Client: What surface does this nanobody cover?

Consultant: A mostly helical patch and a neighbouring strand on a DUF7688 domain-containing protein from Bacteroidales. Every structure and binding effect we discuss is computed, not measured.

Client: Here is the target: MKTEIRQNGKVILSSTDDISIPMIFKNLCGKNFSGDEYRNYLRTVCRDIGVTTGAIEYYAYNVLIEKATIPEF

And the starting nanobody: EVQLVESGGGLVQPGGSLTLSCAASGFTFRIIIMAWYRQAPGKKRELVAGVLGASLTEYMDSVKGRFTISRDNAKNSVYLQMNSLRAEDTAVYYCAASTKNYNGPLERYWGQGTLVTVSS

The two are predicted to dock like this:
């Protein structure tokens, strides 16, 4: 199984399992923007993964599953 | 070397509680996700709960309100507090950690598993 996060037409992160990428994707697009701890965590994760603010895409089997936006932090 | 060492499994009666622990060592890159999975006989391994970073948690629906995952970054450990246990929670529970080496794919590492049996 191949899942990916893409940004600006590039594959940024990939995995062979069906859990890791969806979980990362869901949390990068943040349900809670009010917490300083969340914003600091988001900075760290985006740096480690190699994504920036703006649009990101979740693909499975080379099929676009979902789009979202990483908020400014 | 990379290791995930689990503990806390055992036999418990329905309605009881257990705490699972997992200590990670030997990782050179930041662990992005720590999680608990479980596998019952004849079933596929399924995500139970995960934590992204320090505090962003996700749970499978059947355990919400009963299970709590937490992570201690200072000890590089993850815990699963399991309350109100049911027979359907019987499974081998696996600790997992996901990390990224440079430009490589996300790599996931597994513990050995710890058996939880919920039975009268």
């Amino acid at each position: 199984m191949k899942t990916e996060i893409r940004q600006n037409g590039k594959v940024i992160l990939s995995s062979t399992d069906d859990i890791s990428i969806p979980m990362i994707f869901k949390n990068l697009c943040g349900k809670n923007f009010s917490g300083d701890e969340y914003r600091n965590y988001l900075r760290t994760v985006c740096r480690d993964i190699g994504v920036t603010t703006g649009a990101i895409e979740y693909y499975a089997y080379n099929v676009l599953i979902e789009k979202a936006t990483i908020p400014e932090f | 070397e990379v290791q995930l060492v689990e503990s806390g499994g055992g036999l418990v009666q329905p309605g009881g509680s257990l705490t699972l622990s997992c200590a990670a060592s030997g990782f050179t890159f930041r662990i992005i996700i720590m999680a608990w999975y479980r596998q019952a006989p004849g079933k596929k391994r399924e995500l139970v709960a995960g934590v992204l970073g320090a505090s962003l948690t996700e749970y499978m629906d059947s355990v919400k309100g009963r299970f709590t995952i937490s992570r201690d970054n200072a000890k590089n450990s993850v815990y699963l507090q399991m309350n109100s246990l049911r027979a359907e929670d019987t499974a081998v529970y696996y600790c997992a950690a996901s990390t990224k080496n440079y430009n490589g794919p996300l790599e996931r590492y597994w513990g050995q598993g710890t058996l939880v049996t919920v039975s009268s």

Consultant: Numbering runs sequentially along each chain, without an antibody scheme. Mutations are always in the binder.

Client: In the first round, is binding enhanced by L106→H?

Consultant: No, it is predicted to be diminished. L106 in CDR3 rests against target L13 and makes a backbone hydrogen bond with target S14. The variant has no reliable placement, perhaps because polar histidine suits that hydrophobic neighbour poorly.

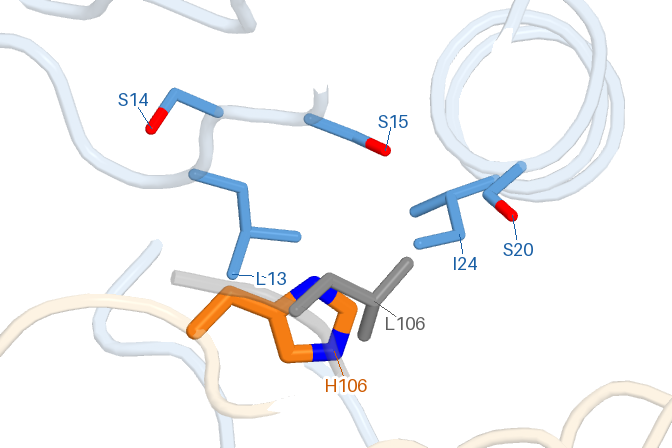
L106→H near target L13, S14 and S15, with the old side chain gray, the new one orange and target residues blue. These views use one predicted model apiece and draw its polar contacts as dashes; the text counts only contacts that most of the models share.

Client: Briefly: S55→A and binding?

Consultant: No predicted effect. This CDR2 serine grazes target E37, while alanine leans on target Y41. The start remains the best design so far.

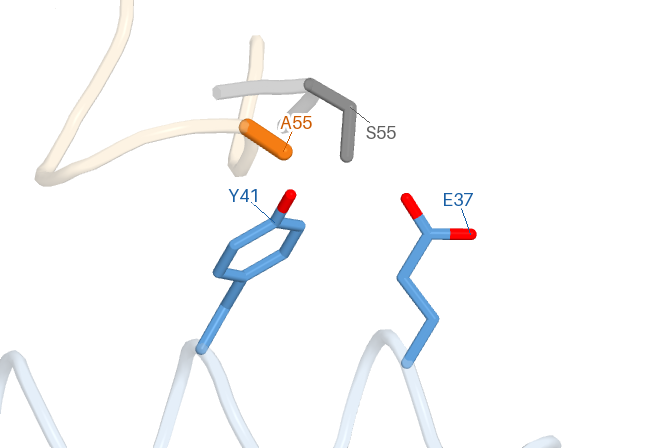
S55→A with target E37 and Y41.

Client: Does I33→E + L52→I + L106→I represent an improvement?

Consultant: No, a predicted regression. Originally, I33 in CDR1 touches target S20, M23 and I24, L52 in CDR2 touches target I24, N27 and Y41, and L106 lies along the target strand. The variant finds no convincing fit. A charge at hydrophobic position 33 is a plausible cause, but no mutation is isolated.

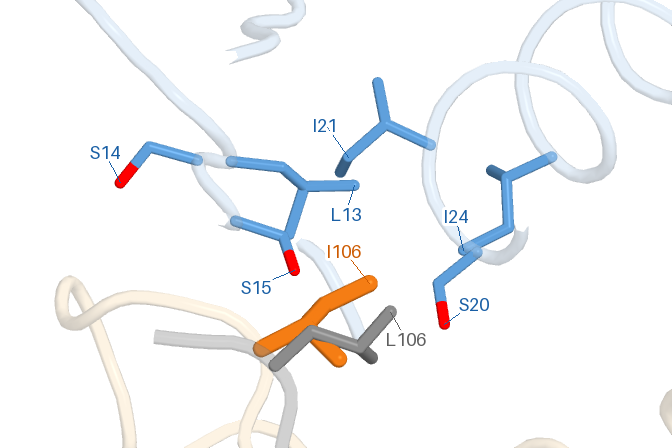
L106→I near target L13, S14 and I21.

Client: Tag E58→N as better, worse or tie.

Consultant: Worse, by prediction. E58 in CDR2 lies against target M23 and forms a salt bridge with target K26. Shorter, neutral asparagine cannot supply that charge pair, which may be why the complex becomes uncertain.

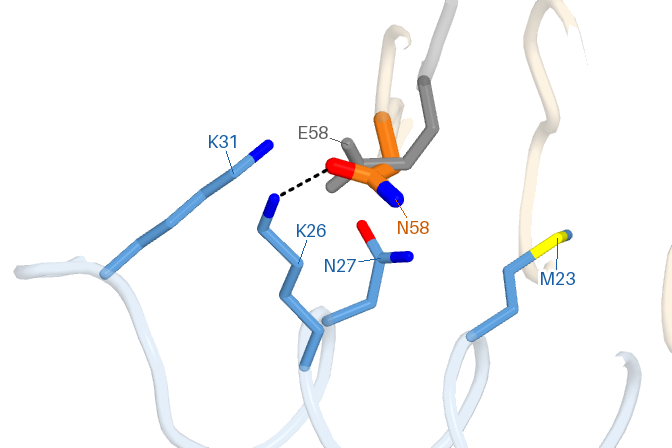
E58→N with target M23, K26, N27 and K31.

Client: How does S98→G affect recognition of the target?

Consultant: Predicted recognition suffers. S98 in CDR3 hydrogen-bonds to target S20, and with glycine no dependable arrangement emerges. Losing the hydroxyl or loosening the loop could be responsible.

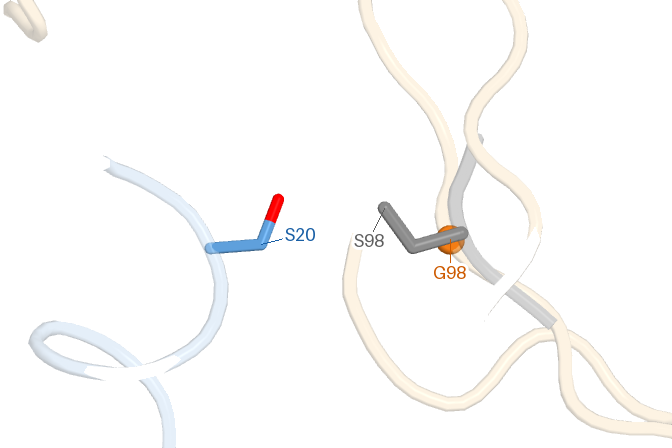
S98→G with target S20.

Client: Is binding enhanced by A54→M?

Consultant: No, modelled binding is essentially unaltered. Either residue at this CDR2 position only brushes target Y41. Binder R108 gains a hydrogen bond to target S20, without evident benefit.

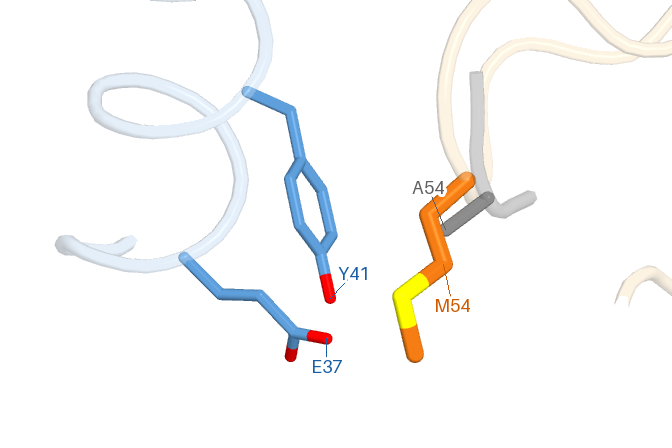
A54→M with target E37 and Y41.

Client: Briefly: R108→H and binding?

Consultant: No effect is predicted. R108 in CDR3 forms a salt bridge with target D17. Histidine loses the bridge but stays against D17.

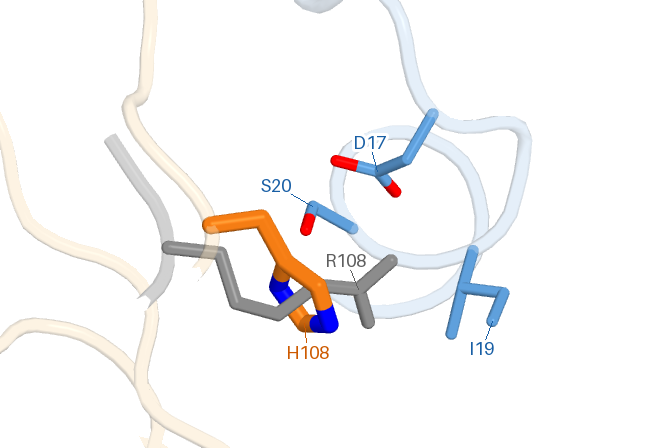
R108→H with target D17, I19 and S20.

Client: Is R108→Q an improvement?

Consultant: No, computed binding is neither better nor worse. Glutamine also touches target D17 without pairing charges, so the bridge seems dispensable in this design. The start is still the best design so far.

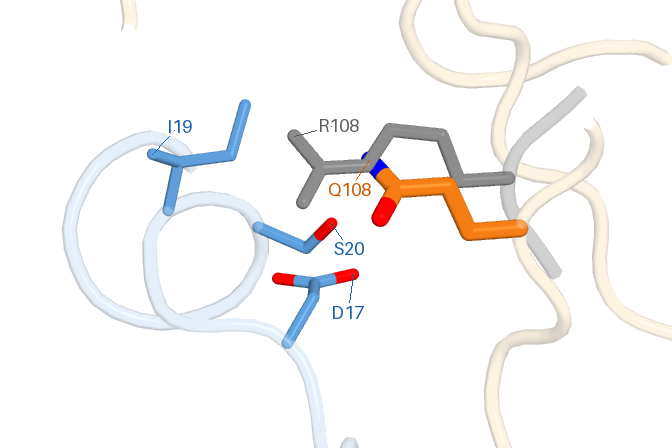
R108→Q with target D17, I19 and S20.

Client: Tag S98→E: better, worse or tie?

Consultant: Better, by a large predicted margin. Glutamate keeps serine's hydrogen bond to target S20, while binder R108 gains one to S20 and lies less closely against target D17. The longer, negative side chain may help position that arginine, though the contacts do not fully explain so large a gain. E98 is carried forward.

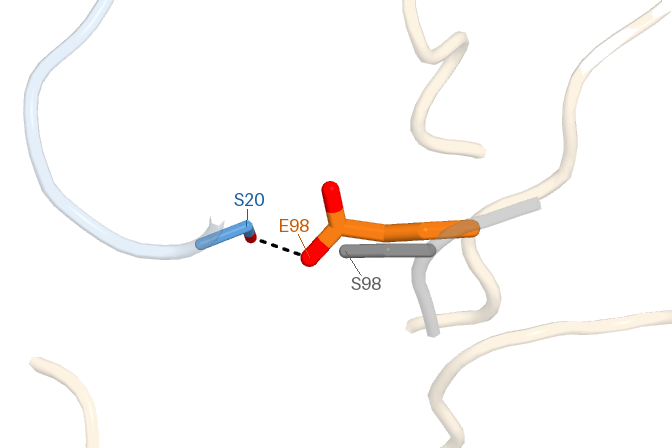
S98→E with target S20.

Client: What does R30→P + I32→L + P105→E do to recognition?

Consultant: Predicted recognition improves. In CDR1, P30 still touches target D48, giving up arginine's salt bridge to it but also its proximity to positive target R47. Binder residue 32, by now against target I49, also reaches D48 as leucine. In CDR3, P105 rests on target M1, whereas E105 just skims target S14.

CDR2 shifts too: A54 and S55 replace L52 and L56 against target Y41, and L52 meets target V45. Less repulsion or a closer fit could contribute, but the credit cannot be divided. All three mutations join the best design so far.

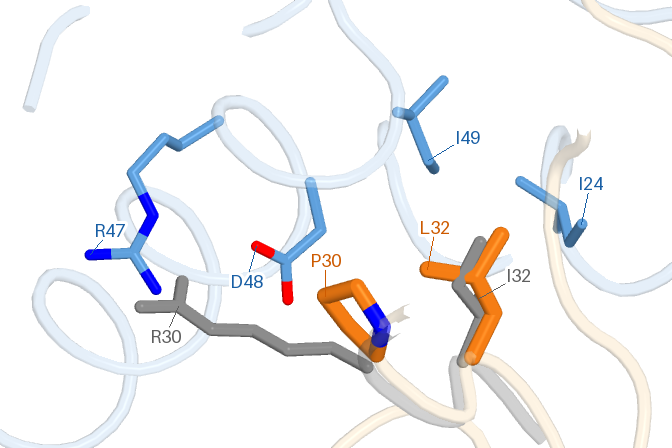
R30→P + I32→L with target I24, R47, D48 and I49.

Client: Is binding enhanced by P30→K + S55→G + G104→N?

Consultant: No, it is predicted to be essentially unaltered. K30 restores both the salt bridge to target D48 and the like charge beside target R47. G55 leaves target Y41. N104 in CDR3 keeps glycine's backbone hydrogen bond to target S14 and adds contact with target I12. Binder L52 trades target V45 for M23, and binder E58 loses a hydrogen bond to target N27. Gains and losses may cancel, and the mutations are not kept.

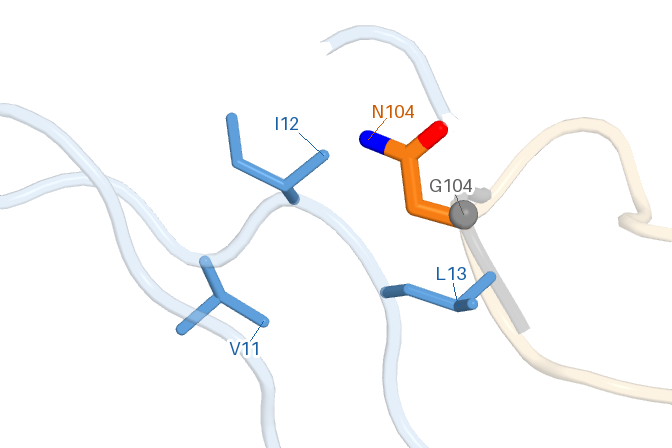
G104→N with target V11, I12 and L13.

Client: Briefly: R108→L and binding?

Consultant: Impairs it, in the prediction. Arginine bridges to target D17 and hydrogen-bonds to target S20. Leucine can do neither, and sits against target S20 and M23 with the nanobody docked differently.

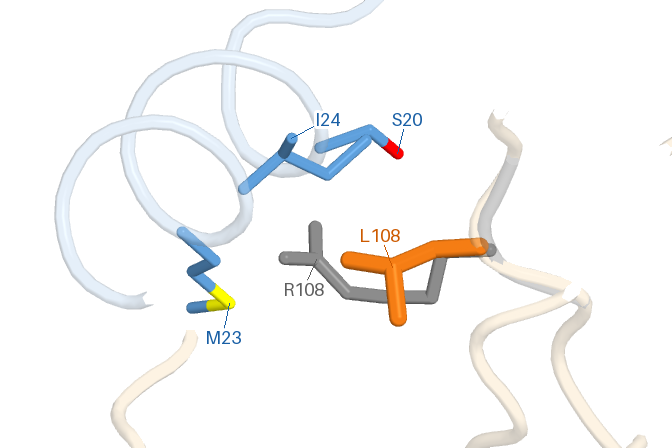
R108→L with target S20, M23 and I24, the old binder superimposed on the new pose.

Client: Does A54→V + S55→F + K100→W represent an improvement?

Consultant: No, a computed regression. Binder positions 54 and 55 both leave target Y41, with F55 moving to target Y38. In CDR3, W100 keeps contact with target L13 and spreads over D48 and I49, but loses lysine's hydrogen bond to the I49 backbone. Binder P30 and L32 lose target D48, although L32 gains target I24, and binder E58 loses its bond to target N27. Tryptophan may crowd CDR1, but this round cannot single it out.

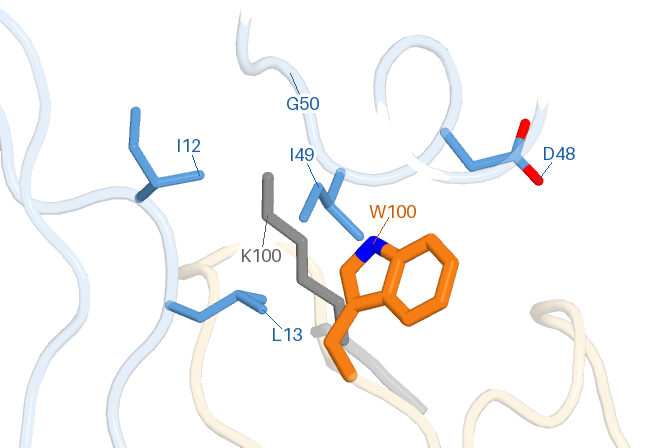
K100→W near target L13, D48 and I49.

Client: Better, worse or tie for R108→G?

Consultant: Far worse, by prediction. Glycine has no side chain to reach target D17 or S20, and the nanobody cannot be placed with confidence. Since histidine and glutamine are tolerated in the starting design, arginine may matter more alongside E98, or the site may simply need a sizeable polar residue.

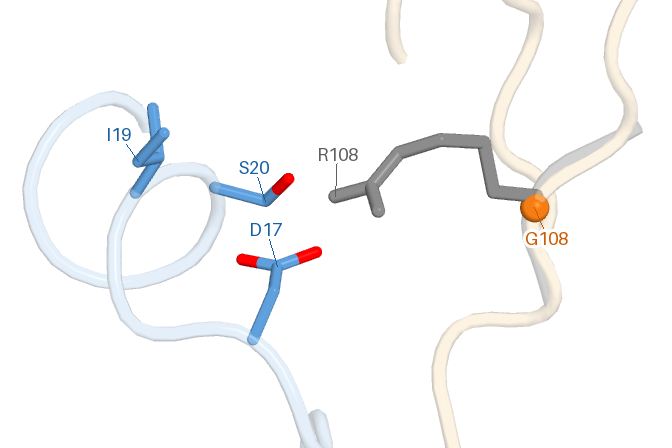
R108→G with target D17, I19 and S20.

Client: How does A54→M affect recognition in the best design so far?

Consultant: Predicted recognition looks essentially the same. Methionine rests on target Y41 as alanine now does, and its extra length finds no new partner. Alanine stays.

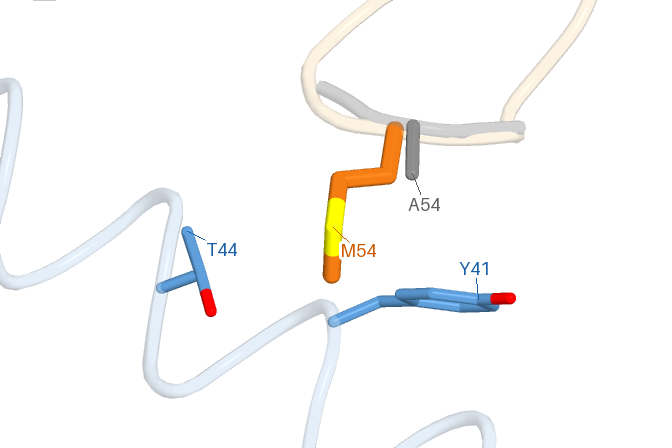
A54→M with target Y41 and T44.

Client: Is binding enhanced by I33→V?

Consultant: No, expected binding is essentially unaltered. The smaller valine keeps target M23 and I24 but loses S20, and binder R108 loses its hydrogen bond to that serine. The hydrophobic contacts appear sufficient here. Isoleucine stays.

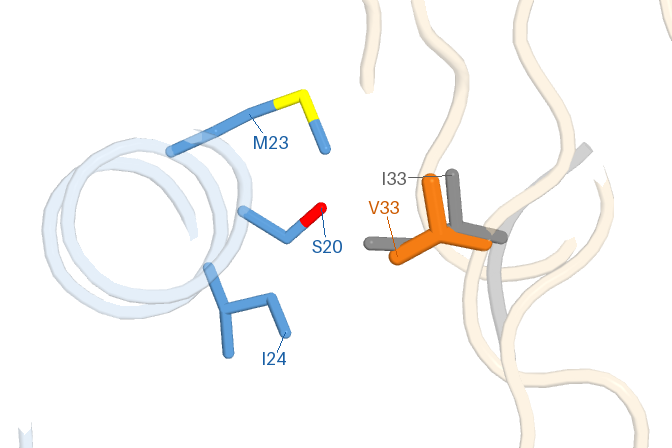
I33→V with target S20, M23 and I24.

Client: Briefly: A54→P and binding?

Consultant: Improves it, as modelled. Alanine touches target Y41, whereas proline meets N40 and T44 on the same helix. Binder L52 moves from target I24 and V45 to M23 and Y41, and the binder's framework L47 gains target M23 as binder I33 loses it. Methionine brings no gain at 54, so proline's rigid ring probably helps through loop shape more than bulk. P54 is kept.

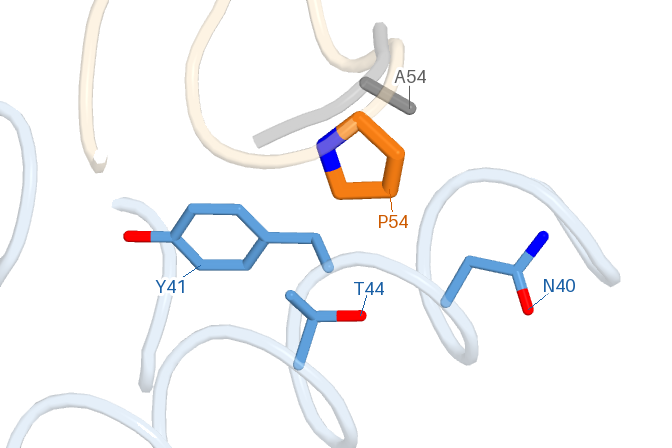
A54→P with target N40, Y41 and T44.

Client: Which design is best overall?

Consultant: The one carrying R30→P + I32→L + A54→P + S98→E + P105→E. It is predicted to bind far better than the start, with a confidently modelled interface.

Its sequence: EVQLVESGGGLVQPGGSLTLSCAASGFTFPILIMAWYRQAPGKKRELVAGVLGPSLTEYMDSVKGRFTISRDNAKNSVYLQMNSLRAEDTAVYYCAAETKNYNGELERYWGQGTLVTVSS

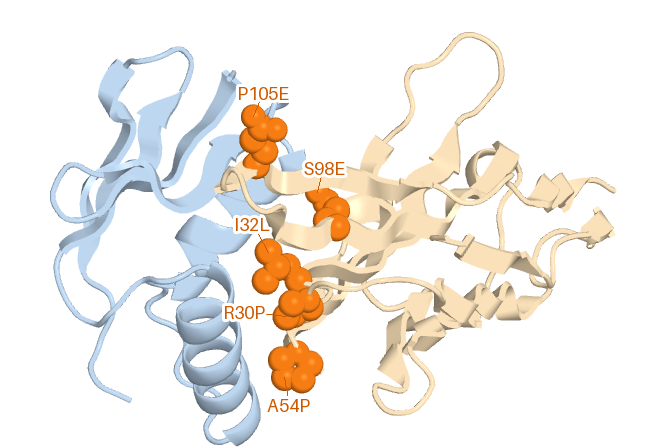
The whole final complex, with the target pale blue, the binder pale orange and side chains that differ from the start as orange spheres.

Client: What does this target want from a binder?

Consultant: The predictions favor hydrophobic contacts flanked by specific polar ones. Binder I33, Y37, L47 and L52 cover the helix bearing target I19, M23 and I24, with valine tolerated at 33. Binder L52 and L56 meet target Y41, and proline is favored at 54. Along the target strand, binder L106 and K100 rest on L13, while the backbones of binder G104 and L106 bond to S14.

Among polar positions, glutamate at 98, facing target S20, gives the largest predicted gain. The predictions also favor arginine at 108 for target D17 and S20, and glutamate at 58 for target K26. Binder P30, L32 and E105 are supported only as a group.

They disfavor glycine at 98 or 108, leucine at 108, histidine at 106 and asparagine at 58. A charge at 33 and bulky aromatics at 55 and 100 also deserve caution, though that evidence comes only from combined mutations.